Editing a minibinder against an AraC/XylS-type helix-turn-helix protein

The target is an HTH AraC/XylS-type domain-containing protein from a bacterium of the PVC group, and the sequence may be only one domain of it. The site is a surface of short helices and loops, where aliphatic side chains lie among charged and polar ones.

Target sequence: MYYARRLIQGNKMKNILNVEYEKPDRMEAGNHTREPGLGGMGQHAAVLAQLVEHLRNNPAHFFTRDDLAEKADMSPAHFSRACKSVLGLSPRQLMAGVKKNHACNLLRRPQLSVKQVSVECGFDSQNHFSAWFKNQTGQSPSAFRKSVSELMNQ

The binder has 93 residues and two helices. Its starting sequence is: GEEEEEEEEEEEEEEEIEKEIESIYVEFKIDFLILQAKLQKIFKELKRARKSGNKSKMRRVLREAKRVYEEMEKAFRNFVKELERILEERERR

Here is the predicted structure of the unmutated complex.
């Protein structure tokens, strides 16, 4: 209890609230009034959203930073800065995060085995998937599934 | 000793919880980015509909905007629900 409350009260929760509070104004302003040559956050956010959609449509593929930078028409260094600026994530964290979200969605389906989920996420071994998933989420796939199942039965 | 092992075990458990919270925060940020892009698209369509004077299209665009705001509300509720799940799991150890 105290540990989770401490983490929630930290900078992560404040960043979430700040982003939500400013999104409508920033999105409209970035859409119309910003000079394209200077790029603002709204243009980078739109490009990153398209990349996230591309990642979500290809959940089994392991992209590189260079793949995404090229698709965004940015240098790799510029792309890394854009990811940090908009999301606070490195390109690697972004790619892993999208794949992790896909894995979590599949794990909520009790009819899919952990092995089937690993294949859908592009892993050649359930053991590799499980280690990767725990590294990303703090829980094994089986522990995550059990936790979600218990919450849904409440 | 036993105290050192208990402190190390508590630090490992705290690190795992931090990863869980960071993971759901990342999930929320990615979902919100998608919703932001939908709003930008809606505002572009609103400008087009205003220019054309098409009242029917204006109503459709406004309904779409309402759906996106409802999706944003759901994203916040899901984020809170995931945090509650982490807290309940930790209490059971």
């Amino acid at each position: 209890m105290y540990y989770a409350r401490r983490l929630i009260q930290g900078n992560k929760m404040k960043n979430i609230l700040n982003v939500e509070y400013e999104k409508p104004d920033r999105m409209e302003a970035g859409n119309h009034t910003r000079e394209p040559g200077l790029g603002g956050m709204g243009q980078h956010a739109a490009v990153l959203a398209q990349l996230v959609e591309h990642l979500r449509n290809n959940p089994a593929h392991f992209f590189t930073r260079d793949d995404l930078a090229e698709k965004a028409d940015m240098s790799p260094a510029h792309f890394s800065r854009a990811c940090k600026s908009v999301l606070g994530l490195s390109p690697r964290q972004l790619m892993a995060g999208v794949k992790k979200n896909h894995a979590c969605n599949l794990l909520r389906r009790p009819q899919l085995s952990v092995k089937q989920v690993s294949v859908e996420c592009g892993f050649d071994s359930q053991n590799h998937f499980s280690a990767w998933f725990k590294n990303q989420t703090g829980q094994s796939p089986s522990a995550f599934r059990k936790s979600v199942s218990e919450l849904m039965n409440q | 000793g036993e105290e050192e092992e208990e402190e190390e075990e508590e630090e490992e458990e705290e690190e795992e919880i931090e990863k869980e919270i960071e993971s759901i925060y990342v999930e929320f940020k990615i979902d919100f980015l998608i919703l932001q892009a939908k709003l930008q698209k809606i505002f572009k369509e609103l400008k087009r509909a205003r220019k054309s004077g098409n009242k029917s299209k204006m109503r459709r665009v406004l309904r779409e905007a309402k759906r996106v705001y409802e999706e944003m509300e759901k994203a916040f509720r899901n984020f809170v629900k995931e945090l509650e799940r982490i807290l309940e799991e930790r209490e059971r150890r």

Every structure and outcome here is a computed prediction, and none is a measurement. Each variant is built on the current lead and compared with it. Edited residues are always the binder's, and their contacts are always with the target.

Binder Glu27 forms a salt bridge with target Lys100 and rests on Asn101, while Lys29 lies against target Leu87 and hydrogen-bonds to its backbone. What happens with Glu27 to Tyr and Lys29 to Tyr?

Prediction: The pair is strongly deleterious, and the binder has no reliable placement. Two bulky rings may fit poorly where flexible, charged chains sat, but either edit could be responsible.

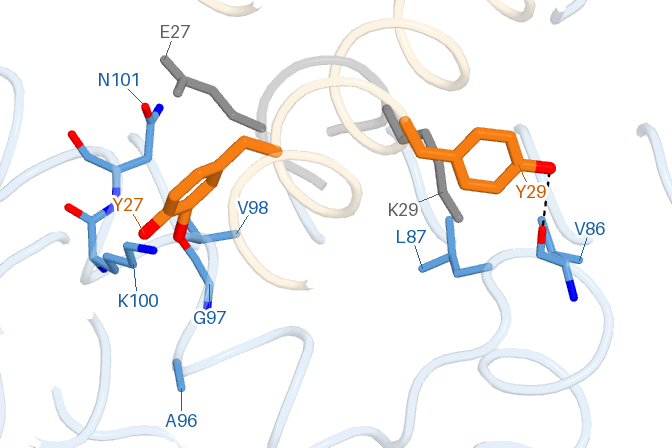
Glu27 to Tyr and Lys29 to Tyr near target Leu87, Lys100 and Asn101, with old side chains gray, new ones orange and target residues blue. Each close-up shows one of several predicted models, with close polar atoms joined by dashes; some don't hold up in repeat predictions, and the text doesn't count them.

Binder Val26 touches target Leu89, Glu91 touches Met1, and Phe32 has no stable partner. How do Val26 to Met, Phe32 to Trp and Glu91 to Pro fare?

Prediction: Together they are deleterious. Met26 still meets target Leu89, but Trp32 and Pro91 hold nothing. The binder moves, and its Arg85 loses target Gln139, Phe144 and Ser147. Proline may disturb the end of the second helix.

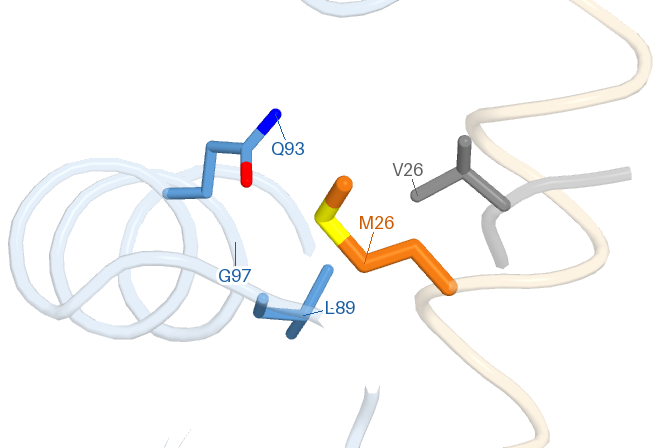
Val26 to Met beside target Leu89, Gln93 and Gly97.

Binder Glu27 still pairs with target Lys100, and Ala37 only grazes Ala49. What follows from Glu27 to Ser and Ala37 to Val?

Prediction: This variant is beneficial and becomes the current lead. In a shifted pose, Ser27 hydrogen-bonds to target Asn101, and Val37 covers Ala45, Ala46 and Ala49. Alanines leave a shallow nonpolar surface that valine plausibly fills. The salt bridge appears dispensable, though neither edit can claim the gain alone.

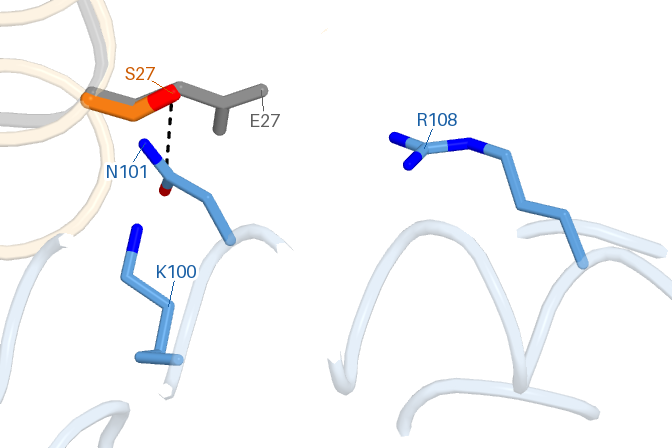
Glu27 to Ser near target Lys100, Asn101 and Arg108.

Binder Ser27 bonds to target Asn101, Lys44 forms a salt bridge with Glu35, and Phe76 has no lasting contact. What about Ser27 to Thr, Lys44 to Arg and Phe76 to Ser?

Prediction: The set is neutral, so the lead stands. Thr27 hydrogen-bonds to both target Lys100 and Asn101, while Arg44 and Ser76 engage nothing. An added hydrogen bond may offset the lost salt bridge.

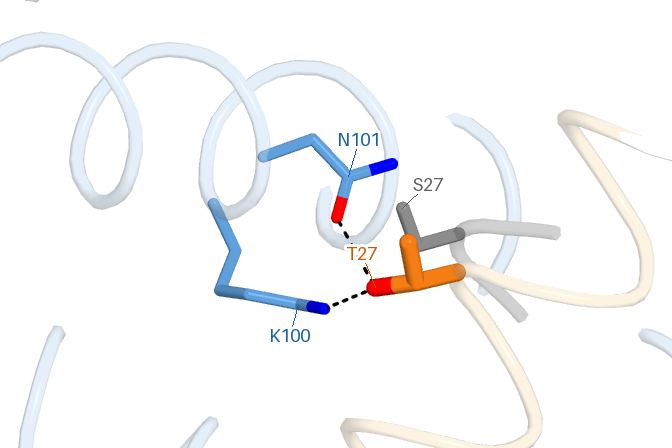
Ser27 to Thr beside target Lys100 and Asn101.

Binder Glu16 brushes target Lys134 and Gly138, Ile34 lies on Ala49, Val52 and Glu53, and Lys47 is unengaged. Where do Glu16 to Asp, Ile34 to Leu and Lys47 to Trp take the design?

Prediction: They are beneficial, and all are carried forward. Asp16 forms a salt bridge with target Lys134, Leu34 keeps Ala49 and Val52, and Trp47 spreads over Met27, Arg34, Glu35 and Pro36. The broad ring and new charge pair may outweigh the contacts that binder Glu82 and Arg85 lose as the pose shifts.

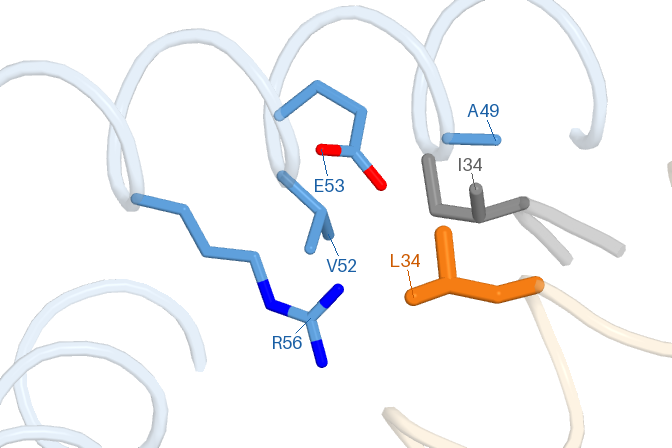
Ile34 to Leu among target Ala49, Val52, Glu53 and Arg56.

Binder Lys29 bonds to the backbone of target Leu87, while Lys41 and Leu83 have no regular partners. What comes of Lys29 to Arg, Lys41 to Phe and Leu83 to Asn?

Prediction: The effect is neutral, and the lead is kept. The pose changes, with Arg29 still on target Leu87 but bonding to the backbone of Val86. Phe41 and Asn83 find no partner. Either long, basic side chain seems able to serve a backbone carbonyl here.

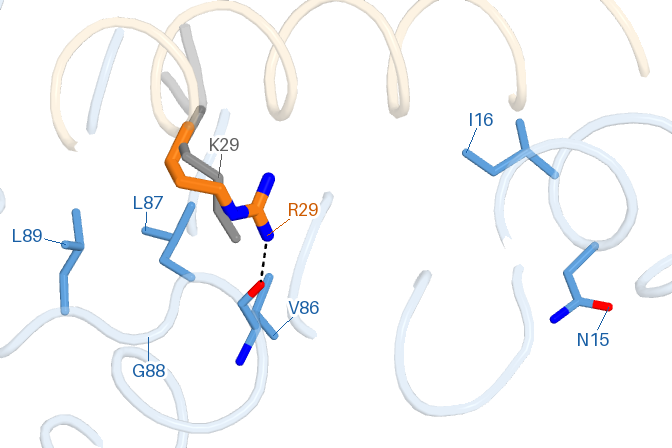
Lys29 to Arg near target Ile16, Val86 and Leu87.

Binder Ile30 nestles among target Val52, Leu94, Gly97 and Val98. Gln40 skims target Gly42, and Phe43 lies on Pro24 and Met27. What do Ile30 to Val, Gln40 to Arg and Phe43 to Ile do?

Prediction: They are strongly deleterious. The binder shifts, Val30 retains only target Val52, Arg40 makes glancing contact, and Ile43 loses its partners. Valine is one carbon shorter than isoleucine and may underfill this hydrophobic patch, although the loss at position 43 could also matter.

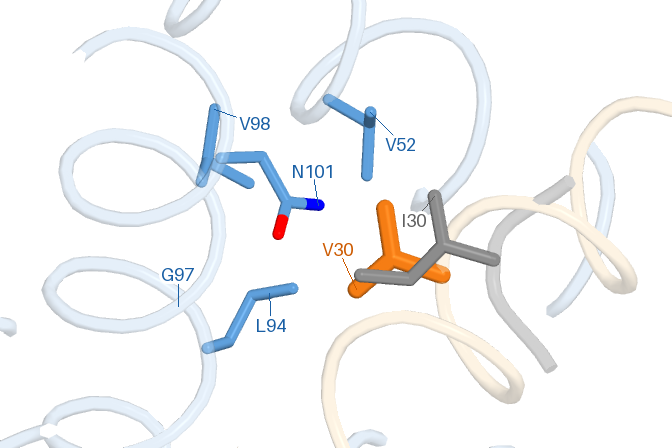
Ile30 to Val among target Val52, Leu94, Gly97 and Val98.

Binder Gln40 again just skims target Gly42, and Arg85 now has no stable contact. How does the lead respond to Gln40 to Met and Arg85 to Phe?

Prediction: The response is neutral, and neither edit is kept. With the binder repositioned, Met40 meets target Leu38 and Gly42, and Phe85 meets Ser147 and Leu151. The contacts do not explain why this extra packing brings no gain.

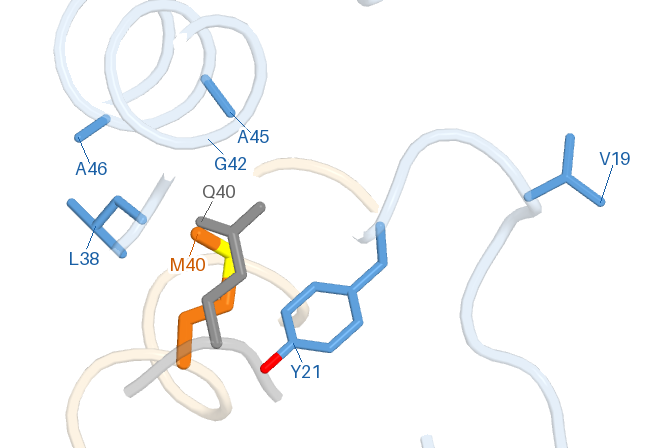
Gln40 to Met near target Leu38 and Gly42.

Binder Phe43 rests on target Pro24 and Met27, and Ile86 has no steady partner. What is the result of Phe43 to Asn and Ile86 to Val?

Prediction: The result is beneficial, giving a new lead. Asn43 touches target Met27 and Pro36, while Val86 stays unengaged. The pose shifts, bringing binder Tyr25 to target Tyr3, Phe32 to Met13 and Gln36 to Val19. A small polar residue may let the helix settle differently. Size alone is an unlikely explanation, since Ile43 found no partner, albeit alongside other edits.

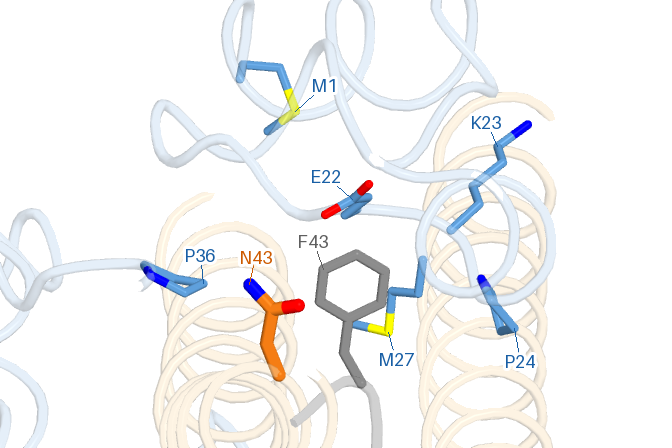
Phe43 to Asn near target Glu22, Pro24, Met27 and Pro36.

Binder Glu18 touches target Met1, Ser23 hydrogen-bonds to Lys100, and Val37 covers Ala45, Ala46 and Ala49. How do Glu18 to Phe, Ser23 to Tyr and Val37 to Leu compare?

Prediction: The combination is strongly deleterious. Phe18 hardly reaches target Met1. Tyr23 lies on target Lys100, Cys104 and Thr137 without serine's hydrogen bonds, and Leu37 trades Ala45 and Ala46 for Glu53. Larger side chains probably fit poorly where small ones sat close to the target.

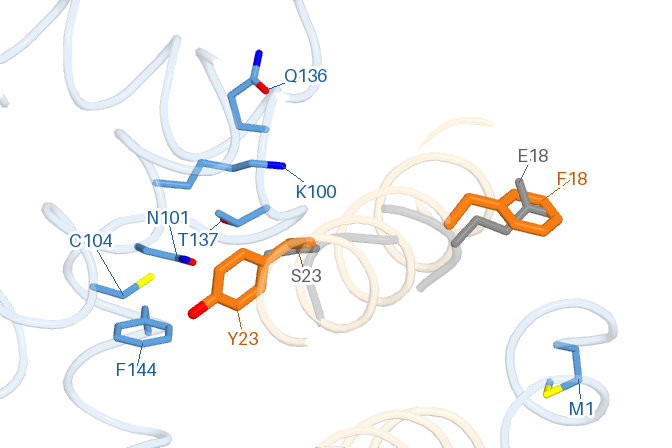
Ser23 to Tyr and Glu18 to Phe near target Met1, Lys100, Cys104 and Thr137.

Binder Asp16 pairs with target Lys134, Gln36 touches Val19, and Ala65 grazes Pro24 and Met27. What happens with Asp16 to His, Gln36 to Lys and Ala65 to Val?

Prediction: This variant is deleterious. His16 bonds to the backbone of target Gly138 but gives up the salt bridge, Lys36 only brushes Tyr21, and Val65 holds nothing. The binder shifts, and its Phe32 leaves target Met13. Removing the acid opposite a lysine is one plausible cost.

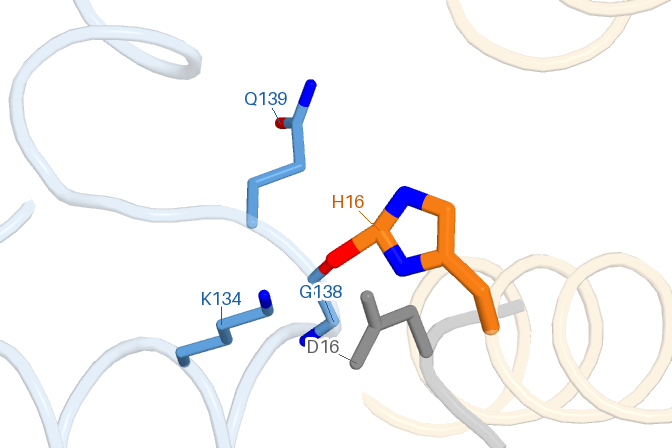
Asp16 to His beside target Lys134, Gly138 and Gln139.

Binder Glu18 touches target Met1, and Leu34 lies on Ala49 and Val52. What should we expect from Glu18 to Val and Leu34 to Ala?

Prediction: The pair is deleterious. Val18 loses target Met1, and Ala34 makes only faint contact with Ala49 and Arg56. Alanine likely leaves a gap that leucine or isoleucine fills, though the edit at position 18 may contribute.

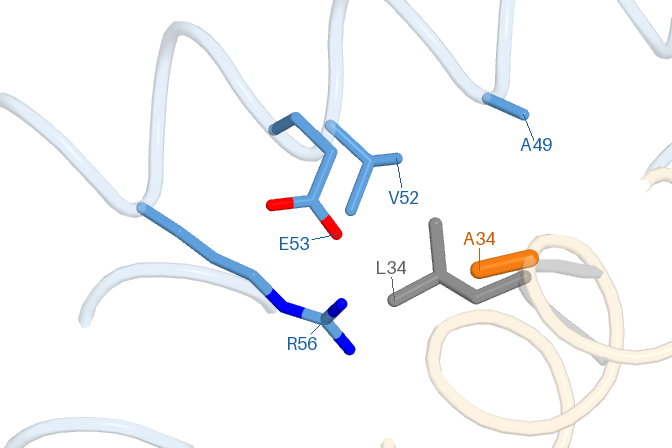
Leu34 to Ala near target Ala49, Val52 and Arg56.

Binder Phe76 now lies on target Asn11, Met13 and Ile16. Binder Leu83 meets target Ala4, Leu7 and Ile8, and binder Leu87 meets Met1. What follows from Phe76 to His, Leu83 to Met and Leu87 to Val?

Prediction: These edits are beneficial and enter the lead. His76 keeps target Met13 and Ile16 and adds a hydrogen bond to the backbone of Asn11. Met83 and Val87 keep their predecessors' partners, and binder Phe28 and Phe32 gain target Ile16. Histidine may suit this loop because its ring can both pack and hydrogen-bond.

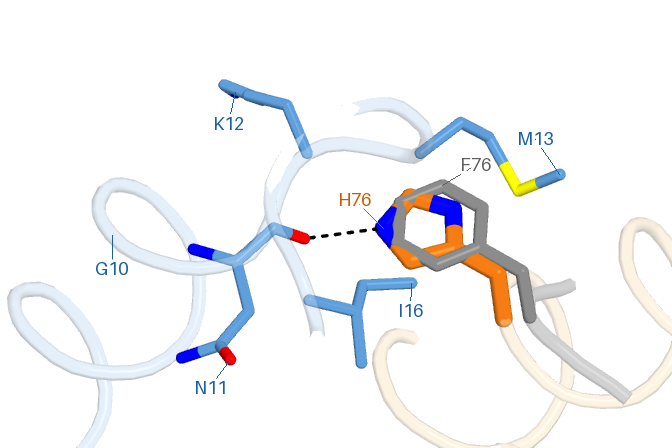
Phe76 to His beside target Asn11, Met13 and Ile16.

Binder Lys29 bonds to the backbones of target Ile16 and Leu87, and Gln40 touches Leu38. Binder Trp47 covers target His32, Arg34, Glu35 and Pro36, bonding to the backbone of Arg34. How do Lys29 to Leu, Gln40 to His and Trp47 to Ser fare?

Prediction: They are deleterious. Leu29 touches target Ile16 and Leu89, but its side chain cannot hydrogen-bond. His40 and Ser47 have no stable partners. Losing both the lysine's bonds and the tryptophan's surface probably explains the decline.

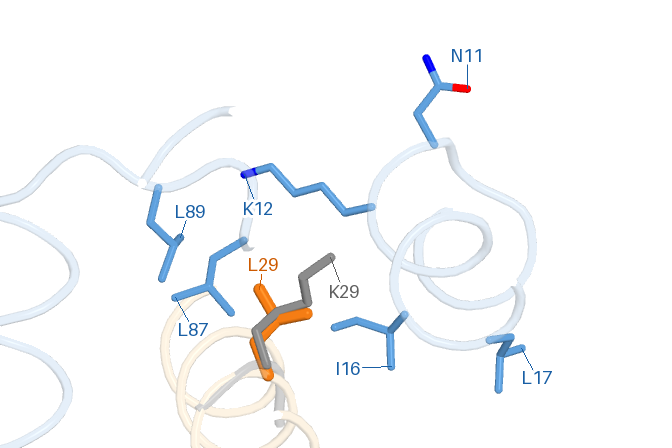
Lys29 to Leu among target Ile16, Leu87 and Leu89.

Binder Glu20 grazes target Thr137, Gly138 and Gln139, and Gln40 rests on Leu38. What do Glu20 to Gln and Gln40 to Met bring?

Prediction: The change is neutral, and the lead stays. Gln20 touches target Gln139 and makes a backbone-to-backbone hydrogen bond with Thr137, while Met40 covers Val19 and Leu38. Again, methionine here adds packing without evident benefit.

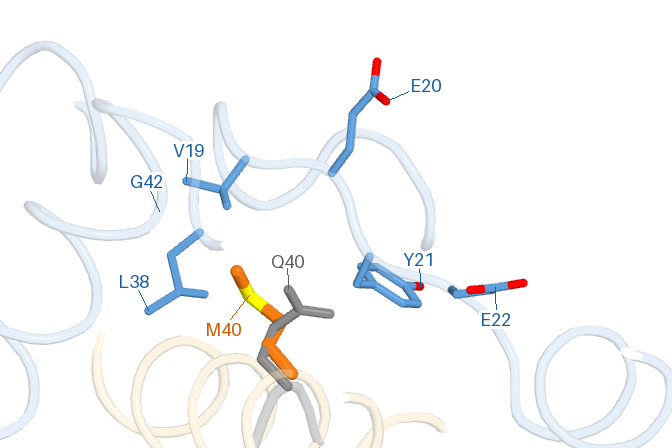
Gln40 to Met near target Val19 and Leu38.

The best design overall is the lead that gained His76. It carries Glu16 to Asp, Glu27 to Ser, Ile34 to Leu, Ala37 to Val, Phe43 to Asn, Lys47 to Trp, Phe76 to His, Leu83 to Met, Ile86 to Val and Leu87 to Val. It is predicted to be far better than the start, with a confidently modelled interface.

Final sequence: GEEEEEEEEEEEEEEDIEKEIESIYVSFKIDFLLLQVKLQKINKELWRARKSGNKSKMRRVLREAKRVYEEMEKAHRNFVKEMERVVEERERR

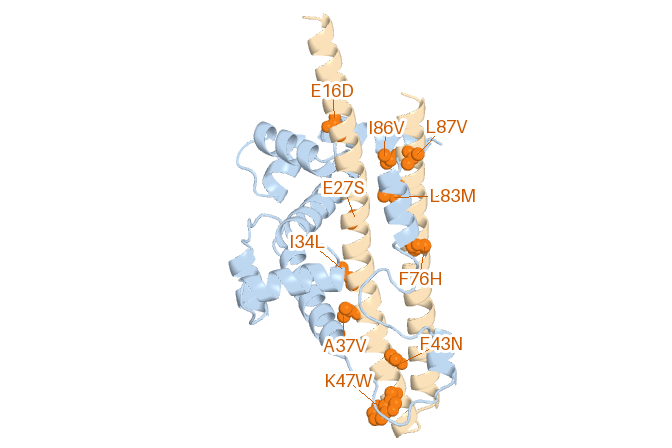
The final complex, with the target pale blue, the binder pale orange and side chains that differ from the start as orange spheres.

What, then, does this target want? Because edits came in groups, the preference at any one position is an inference. The predictions favor a closely fitted aliphatic face on the binder's first helix: Ile30 against target Leu94, Gly97 and Val98, Leu33 and Leu34 around target Ala49, and Val37 over the alanine patch.

Around that face, they favor an acid at binder position 16 for target Lys134, small hydroxyl residues at 23 and 27 for target Lys100 and Asn101, and a long basic residue at 29 for backbone carbonyls. Further along, they favor Asn43 near target Glu22 and Met27, and Trp47 across the target loop from His32 to Pro36. On the second helix, the favored arrangement has His76 at the backbone of target Asn11 and a hydrophobic residue at 83 against the target's first helix.

The predictions argue against bulky rings at binder positions 23, 27 and 29, shrinking 30, 34 or 47, going beyond valine at 37, and trading a salt bridge at 16 or backbone bonds at 29 for looser contact. Extra packing at position 40 offers no predicted advantage.